# Designing a minibinder against an ABM domain-containing protein from Acidocella

Target, the Acidocella ABM domain-containing protein: MLSTLIILRAKPGRENAIREALLDLAELTGLQEPGTLQLSLVQDPHDAGLFALTARCRDEAALSAYHNSDPMNRFLFFARDLLDGPMIRVAGPELFALG

Starting minibinder: SKEERFRMLKRRLIRILLKAKQAARKGKKLKLTKEEKKALKDIKKAVKGDKDFAKELKSIVANAIKSADPDDGIDAVKSLKRIYVAIFQ

The two are predicted to dock like this:
């Protein structure tokens, strides 16, 4: 089991565009990536531009498929000029998981 | 607007497809609400009226069928194919 997390911030005024694009990414990933077993998207209730997307992947191949998926590539291309600073990415073997 | 309506219909379709996969994984039959059944009718009308929208949604459903995991079971593929027929035929 591997988990991945991305944290990103939308530029001011781009929050809704980024939210819709992240929802599309999350929903298409859930539909098309069988090795992605869990997926969660959060918009911070105290900072409307701040988002986190987490995924739980079966193995290294599933993680690679998720990261290189068409929905992911389409999101990264769409968002390339809409983010306020770099994304934070953490990915790796799960050290602990409850559930 | 037409674009906003198509985005909403696309999202509703994706959520119905996800529901079908999740139900099959749990060994349960897919049961659609009145709202979901209406959404499929609205989608059918929309795809008949717009060739590009039809092509986009066909790709989404076809990819969902193609990506069905063996753990999703035979019932997942059957439910996804029934949804395909309901909106494109």
């Amino acid at each position: 089991m591997l988990s991945t997390l991305i944290i990103l911030r939308a530029k001011p005024g781009r929050e809704n565009a980024i939210r819709e694009a992240l929802l599309d990414l999350a929903e298409l990933t859930g539909l098309q990536e069988p090795g992605t077993l869990q997926l969660s998207l959060v918009q911070d209730p105290h900072d409307a531009g701040l988002f986190a997307l987490t995924a739980r992947c079966r193995d290294e191949a599933a993680l690679s498929a998720y990261h290189n998926s068409d929905p992911m590539n389409r999101f990264l291309f769409f968002a390339r000029d809409l983010l306020d600073g770099p994304m934070i990415r953490v990915a790796g073997p799960e050290l602990f998981a409850l559930g | 607007s037409k674009e906003e309506r198509f985005r909403m219909l696309k999202r509703r379709l994706i959520r119905i497809l996800l529901k079908a996969k999740q139900a099959a994984r749990k060994g349960k039959k897919l049961k659609l609400t009145k709202e979901e059944k209406k959404a499929l009718k609205d989608i059918k009308k929309a795809v008949k009226g717009d060739k590009d929208f039809a092509k986009e949604l066909k790709s989404i459903v076809a990819n969902a069928i193609k990506s069905a995991d063996p753990d999703d079971g035979i019932d997942a593929v059957k439910s996804l194919k029934r949804i395909y027929v309901a909106i494109f035929q």

All structures and binding outcomes here are predictions from a computer model, not measurements.

## Leu30→Phe

Binder Leu30 lies in a loop and has no steady contact with the target. With Phe in its place, predicted affinity is essentially unchanged. The ring finds no partner either, which probably explains the indifference. The starting design remains the template, the best design so far and the base for the next variant.

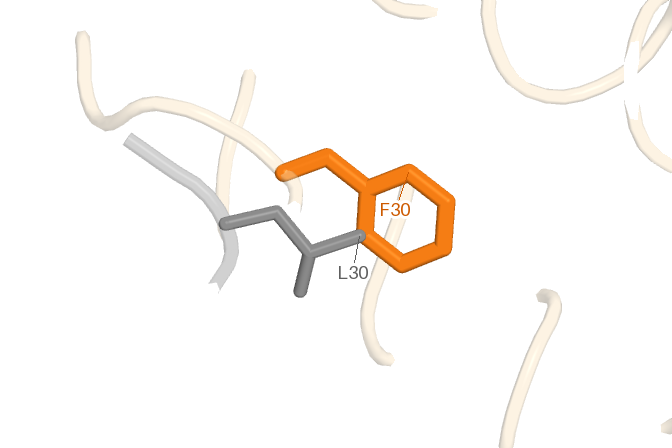
The binder's Leu30→Phe change, with the old side chain gray and the new one orange; target residues, blue in these close-ups, are too distant to appear. Only one of the repeated predictions is pictured each time, with dashes for its possible hydrogen bonds; some don't hold up in repeat predictions, and the text doesn't count them.

## Asn63→Lys, Ser67→Ala and Leu80→Met

In binder helix 3, Asn63 grazes target Gln32, while Ser67 rests against Gln32 and hydrogen-bonds to the backbone of target Leu31. Leu80, in helix 4, has no lasting target contact.

Together, the changes are expected to enhance affinity, and this variant becomes the template. Lys63 lies along Gln32 and forms a salt bridge with target Asp70. Ala67 gives up the hydrogen bond but stays against Gln32, and Met80 just reaches Leu31. Added charge pairing and nonpolar contact may outweigh the lost bond, though no single change can be credited.

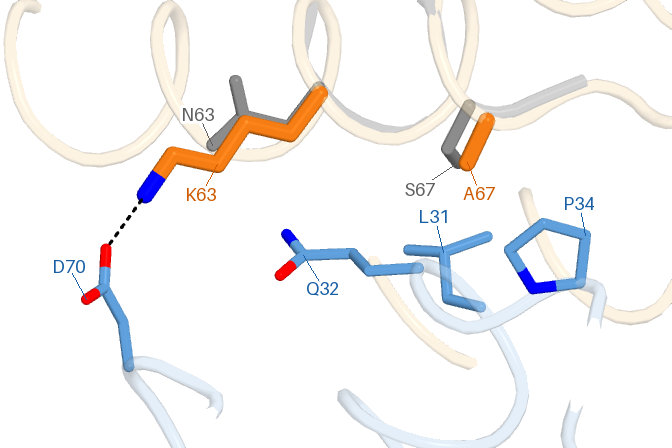
Ser67→Ala and Asn63→Lys with target Leu31, Gln32, Pro34 and Asp70.

## Ile14→Lys, Leu18→Met and Lys21→Leu

These positions line binder helix 1. Ile14 contacts target Glu27 and Leu28, Leu18 covers Glu27, Gly30 and Leu31, and Lys21 hydrogen-bonds to the Gly30 backbone.

The variant scores level with the template, which stays. Lys14 pairs with target Asp24 and Glu27 while its carbon chain meets Leu28 and Leu31. However, binder Arg11 loses its bridge to Asp24, Met18 misses Gly30, and Leu21 cannot make the lysine's hydrogen bond. Gains and losses may cancel.

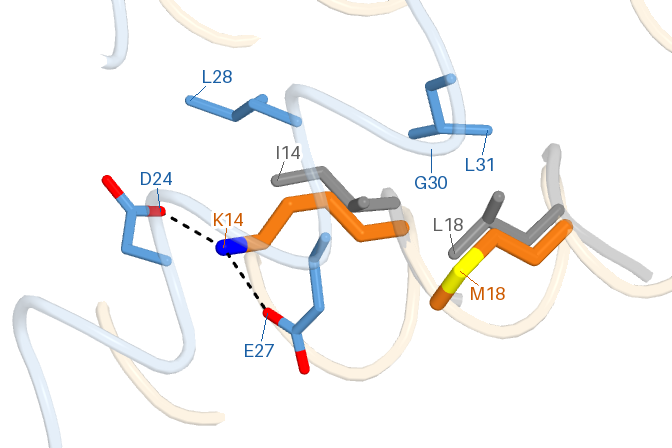
Ile14→Lys and Leu18→Met with target Asp24, Glu27, Leu28, Gly30 and Leu31.

## Ile14→Leu, Lys21→Pro and Ile60→Leu

Binder Ile14 and Ile60, from helices 1 and 3, both touch target Leu28. Ile14 also meets Glu27, and Lys21 bonds to the Gly30 backbone.

Predicted affinity decreases, and the model cannot place this binder reliably. Proline lacks the backbone NH that a helix needs, so Pro21 is a plausible cause, but the two leucines could also alter the fit.

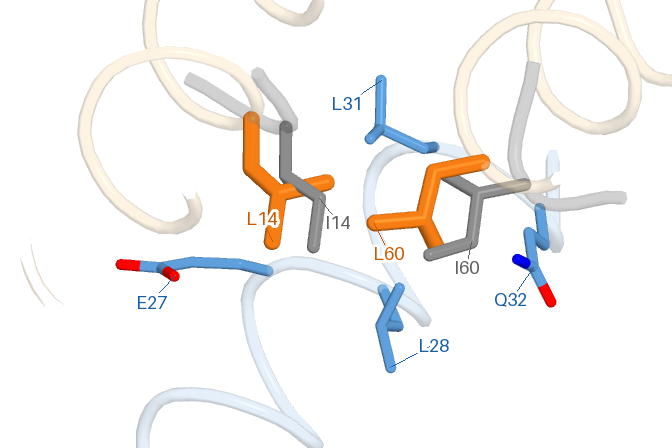
Ile14→Leu and Ile60→Leu with target Glu27, Leu28, Leu31 and Gln32.

## Arg11→Tyr and Arg15→Tyr

Both arginines project from binder helix 1. Arg11 forms salt bridges with target Glu20 and Asp24 and bonds to the Glu20 backbone, while Arg15 lies against Glu27 and pairs with its charge.

Computed binding goes down sharply, and no dependable arrangement of the complex emerges. Tyrosine can donate a hydrogen bond but carries no positive charge, so this acidic target helix probably loses the partners it needs.

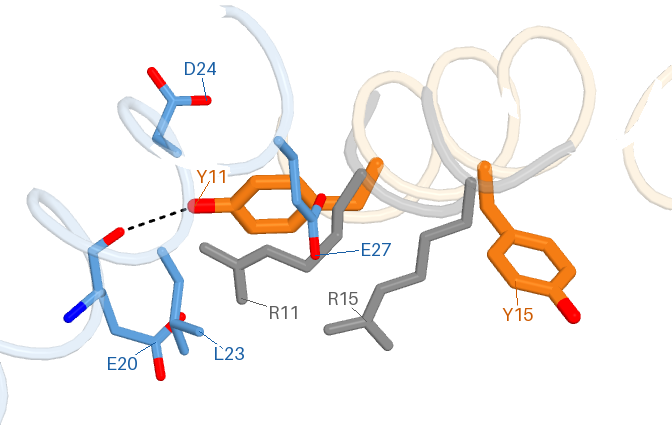
Arg11→Tyr and Arg15→Tyr with target Glu20, Leu23, Asp24 and Glu27.

## Arg11→Tyr, Arg15→Tyr and Ala67→Ser

The same tyrosines replace the arginines facing target Glu20, Asp24 and Glu27. In addition, binder Ala67, which touches target Gln32, returns to serine.

This variant scores far below the template, again with an uncertain placement. Serine at this position bonds to the target backbone in the starting design, but restoring it does not appear to offset the missing charges.

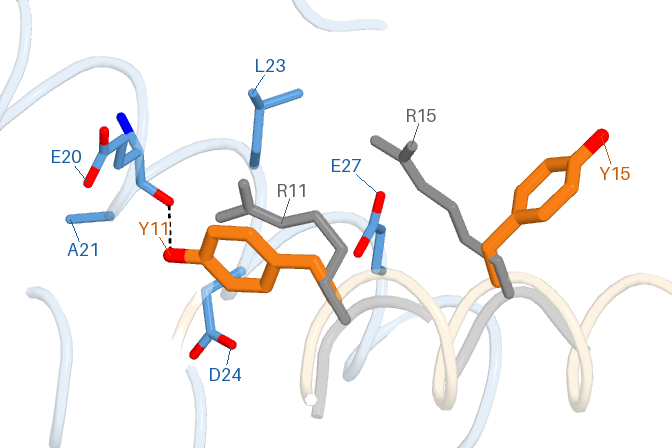
Arg11→Tyr and Arg15→Tyr with target Glu20, Ala21, Leu23, Asp24 and Glu27.

## Leu17→Trp, Lys21→Glu and Glu56→Lys

Binder Leu17 sits against target Leu31, Lys21 bonds to the Gly30 backbone, and Glu56 in helix 3 lightly contacts target Arg74.

The predicted effect is strongly negative, with no trustworthy bound structure to inspect. Tryptophan may crowd Leu31, and Glu21 brings a negative charge toward an already acidic surface. The contributions of the three changes cannot be separated.

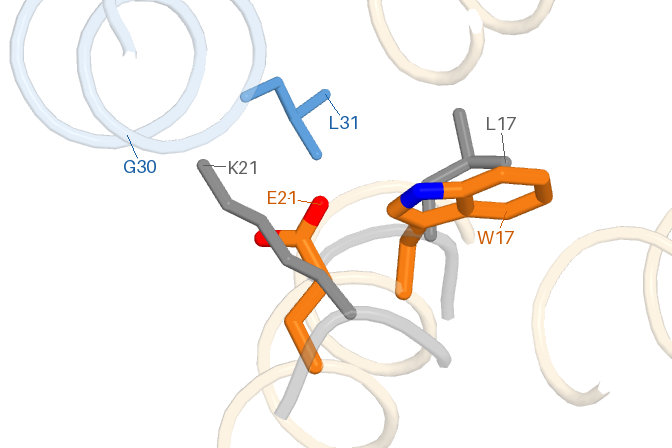
Lys21→Glu and Leu17→Trp with target Gly30 and Leu31.

## Ile14→Val and Ala64→Gly

Each change trims a carbon from the binder. Ile14 contacts target Glu27 and Leu28, and Ala64 in helix 3 contacts Leu31.

Predicted affinity increases, making this the new template. Val14 keeps the same partners, and Gly64 only brushes Leu31 and Gln32. Binder Ala67 now reaches target Pro34, although Arg11 loses its bond to the Glu20 backbone. Smaller residues may let the helices settle closer around Leu31, an interpretation that applies to the pair rather than to either change alone.

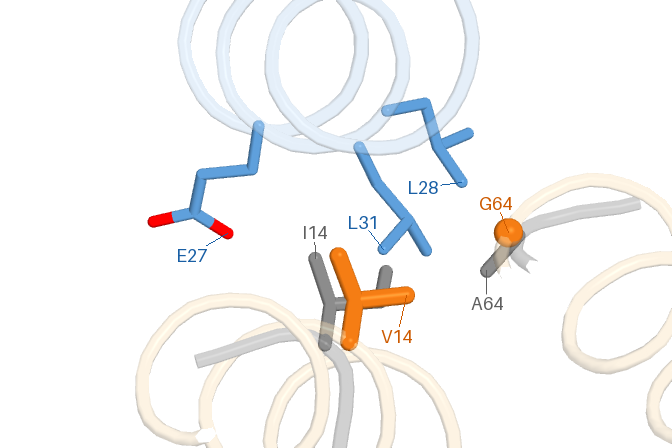
Ile14→Val and Ala64→Gly with target Glu27, Leu28 and Leu31.

## Glu56→Arg

In the current template, binder Glu56 forms a salt bridge with target Arg74. Reversing its charge leaves computed binding about where it was, and the template is kept.

Arg56 makes no steady target contact. Elsewhere, binder Lys10 pairs with target Asp24 and no longer sits near the like charge of Arg74, while Arg11 pairs with Glu27. Either these shifts compensate or the original bridge contributes little.

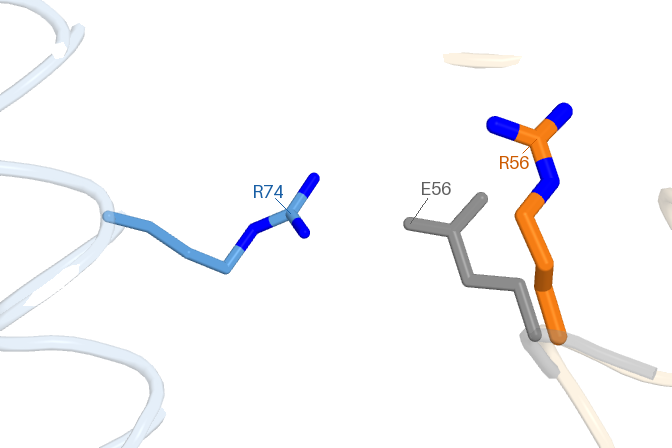
Glu56→Arg with target Arg74.

## Leu17→Val

Binder Leu17 is one of the helix 1 side chains surrounding target Leu31. Shortening it to valine is expected to reduce affinity.

Val17 still touches Leu31, but binder Leu18 loses that contact and Ile60 leaves target Leu28. New polar contacts, from binder Ile60 to target Gln32 and binder Asp69 to target Arg58, apparently do not compensate. Leucine's longer reach probably supports the surrounding hydrophobic packing.

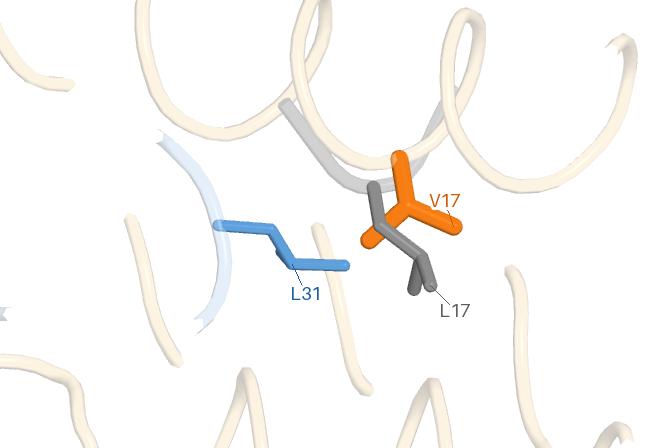
Leu17→Val with target Leu31.

## Pro70→Glu

Binder Pro70, in helix 3, has no consistent contact with the target. With glutamate here, computed binding goes up substantially, and the variant becomes the template.

Binder Glu70 rests against target Pro34, as does the neighboring Asp71. Binder Arg25 gains a hydrogen bond to the backbone of target Leu37, and Val14 reaches Leu31. Glu70 forms no salt bridge to the target, so the benefit may come less from its charge than from removing proline's backbone constraint and letting this region fit the target loop.

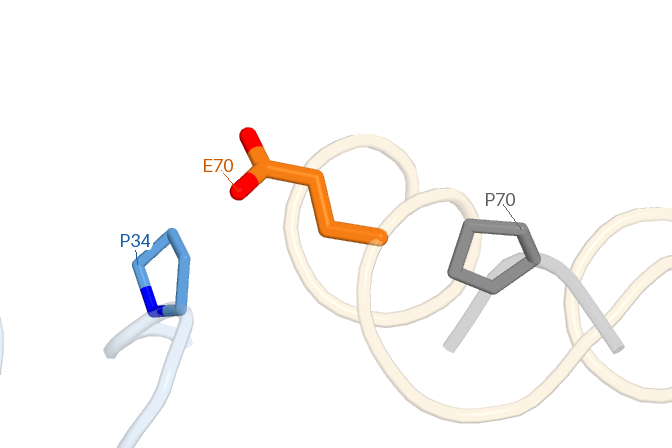
Pro70→Glu with target Pro34, the old binder superimposed on the new pose.

## Ser59→Glu

Binder Ser59, in helix 3, makes only glancing contact with target Gln32. The predicted effect of glutamate is neutral, so the change is not carried forward. Glu59 is just as loosely engaged, suggesting that this position lies on the rim of the interface.

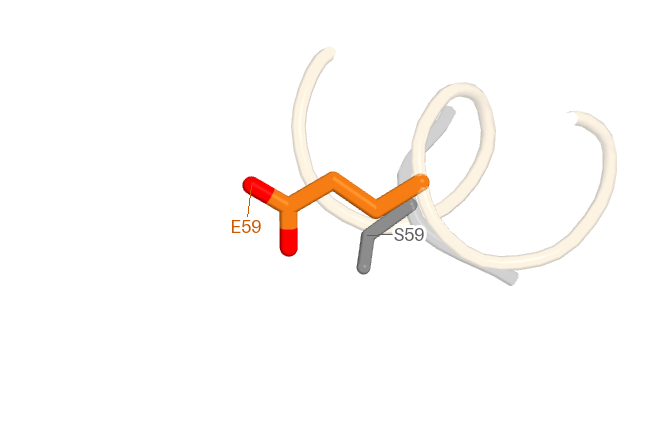
Ser59→Glu, with no target residue near enough to be drawn.

## Arg11→Ile and Met80→Trp

Binder Arg11 bridges to target Glu20 and Asp24, and Met80 now lies against target Leu31.

Predicted affinity decreases steeply, and the binder's position becomes uncertain. Isoleucine cannot pair with carboxylates, while a rigid tryptophan may not fit where flexible methionine does. Either change, or both, could be responsible.

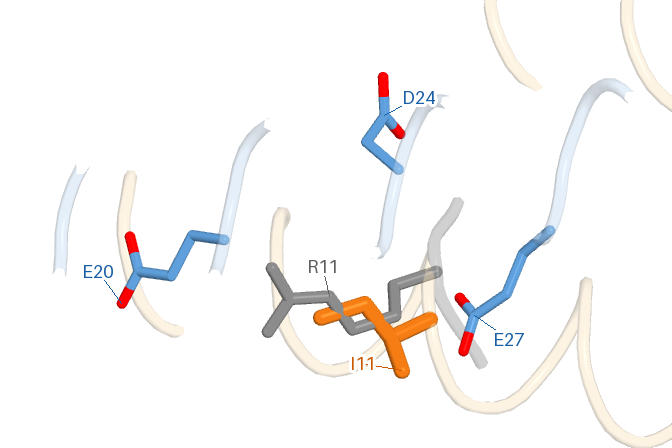
Arg11→Ile with target Glu20, Asp24 and Glu27.

## Arg25→Ala

From binder helix 1, Arg25 reaches the target strand containing Leu37 and hydrogen-bonds to its backbone. The alanine variant scores below the template.

Ala25 has no steady target contact, and binder Asp71 also loses touch with Leu37. The long hydrogen-bond donor seems to help hold this edge of the interface together.

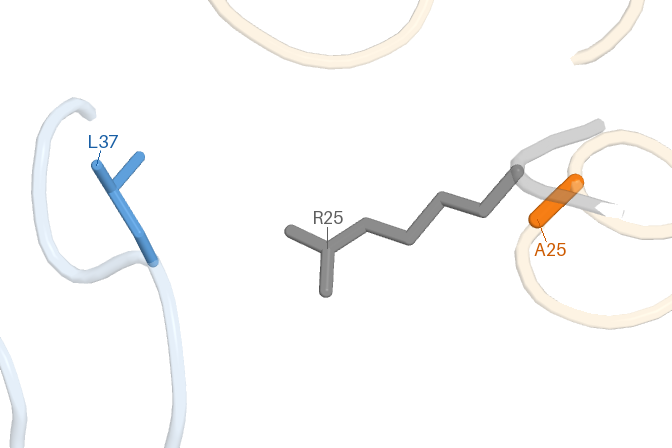
Arg25→Ala with target Leu37.

## Arg25→Leu, Ala67→Asn and Asp71→Asn

Binder Arg25 bonds to the backbone of target Leu37, and Ala67 contacts Gln32 and Pro34. Asp71, in helix 3, touches Pro34 and Leu37, hydrogen-bonds to the Gly35 backbone and forms a salt bridge with target Arg58.

This combination is expected to reduce affinity greatly. Leu25 finds no partner. Asn67 adds a bond to the Leu31 backbone, and Asn71 bonds to the Pro34 backbone and Arg58, but without the charge pairing. Binder Leu18, Glu70 and Met80 lose contact with target Gly30, Pro34 and Leu31, respectively. The new hydrogen bonds seem poor compensation for the lost salt bridge and packing, though the blame cannot be divided among the changes.

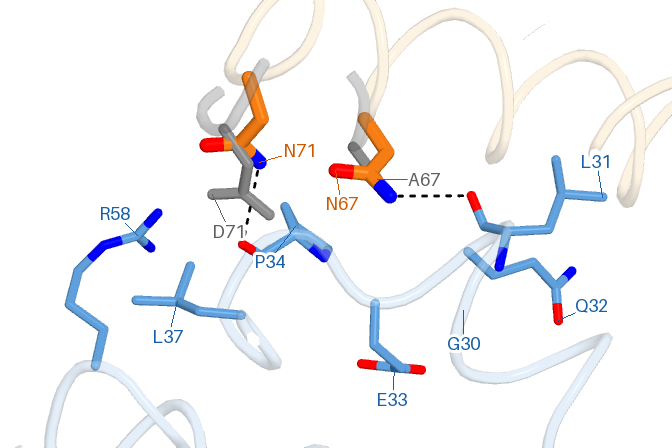
Asp71→Asn and Ala67→Asn with target Gly30, Leu31, Gln32, Glu33, Pro34, Leu37 and Arg58.

## Asp71→Pro

Here only binder Asp71 changes, the residue that engages target Pro34, Gly35, Leu37 and Arg58. The predicted effect is negative.

Pro71 keeps none of these contacts. Binder Val14, Arg25 and Glu70 also lose their hold on target Leu31, Leu37 and Pro34, respectively, undoing contacts that arrive with Pro70→Glu. Both the missing carboxylate and a renewed backbone constraint probably matter.

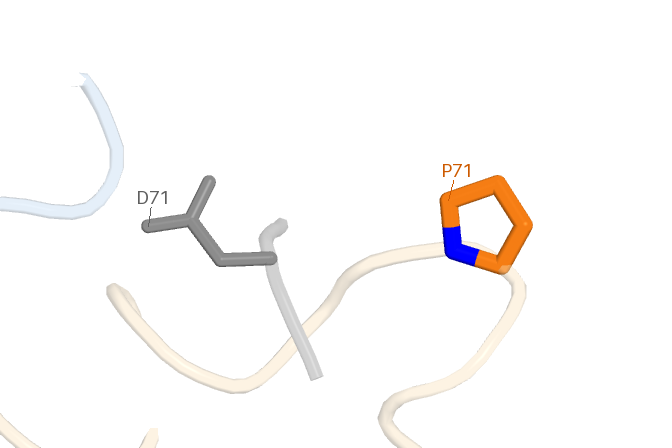
Asp71→Pro, with the old binder superimposed on the new pose and no target residue close enough to show.

## Arg15→Tyr

Binder Arg15, which lies against target Glu27 and forms a salt bridge with it, is now replaced on its own. Computed binding goes down markedly.

Tyr15 has no stable target contact, and binder Met80 loses Leu31. Arg11 picks up a bridge to Glu27, but this does not rescue the prediction. Replacing Arg15 is thus costly by itself, probably because the target favors a long, positive side chain here.

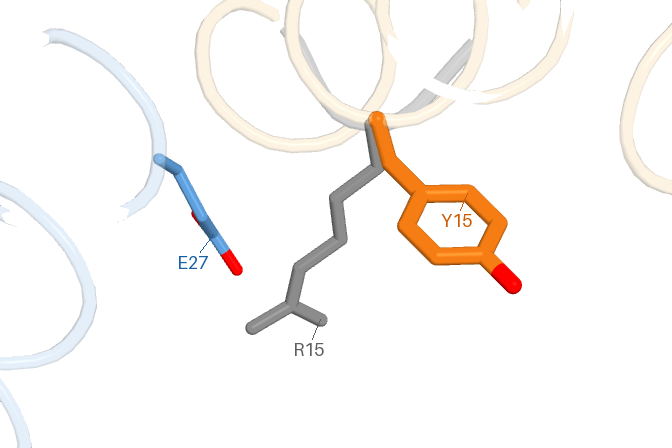
Arg15→Tyr with target Glu27.

## Arg11→Asp

This change reverses the charge of binder Arg11, the partner of target Glu20 and Asp24. The variant scores far below the template, and the model offers no reliable complex.

Aspartate would be repelled by the carboxylates that arginine attracts. The variants containing Tyr11 or Ile11 also fare badly, which fits a need for positive charge, although they carry other changes too.

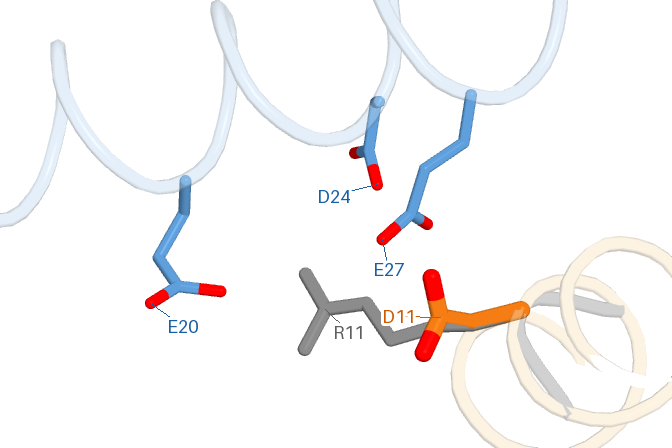
Arg11→Asp with target Glu20, Asp24 and Glu27, the variant superimposed on the earlier design's pose.

## The resulting design

The best design overall is the template established by Pro70→Glu, which also carries Ile14→Val, Asn63→Lys, Ala64→Gly, Ser67→Ala and Leu80→Met. Its predicted affinity is far above that of the starting design, and the model places its interface with confidence.

Final sequence: SKEERFRMLKRRLVRILLKAKQAARKGKKLKLTKEEKKALKDIKKAVKGDKDFAKELKSIVAKGIKAADEDDGIDAVKSMKRIYVAIFQ

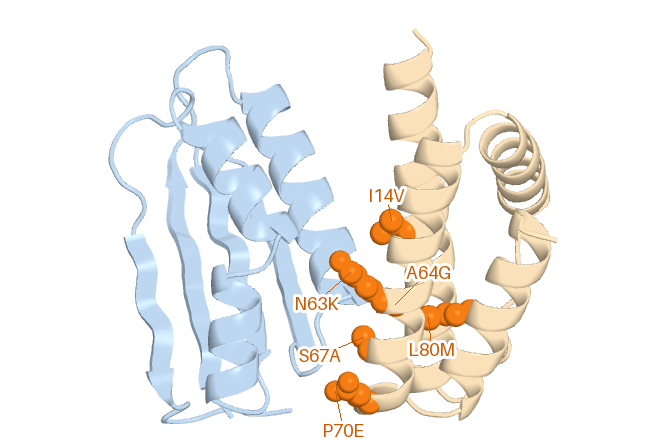
The whole final complex, with the target pale blue, the binder pale orange and side chains that differ from the start as orange spheres.

## What this target wants from a binder

The predictions favor long, positive side chains against the target's acidic helix: binder Arg11 for Glu20 and Asp24, and Arg15 for Glu27. Every variant that replaces either arginine is predicted to bind much more weakly.

Around target Leu28 and Leu31, they favor moderately sized nonpolar groups, supplied by binder Val14, Leu17, Leu18 and Met80. Position 17 prefers leucine to valine, while position 14 accepts lysine in one combination. Small residues at binder positions 64 and 67, with Lys63 alongside target Gln32, belong to favorable variants, though their individual contributions are unresolved.

At target Pro34, Gly35, Leu37 and Arg58, the predictions favor binder Glu70 against the proline, Asp71 pairing with the arginine, and Arg25 donating a hydrogen bond to the backbone. Binder positions 30, 56 and 59 tolerate the changes tried, with no predicted gain.

They argue against proline at binder position 70 or 71 and against removing the side chain of Arg25. Tryptophan near target Leu31 and proline or glutamate at binder position 21 also deserve caution, although that evidence comes only from combined changes.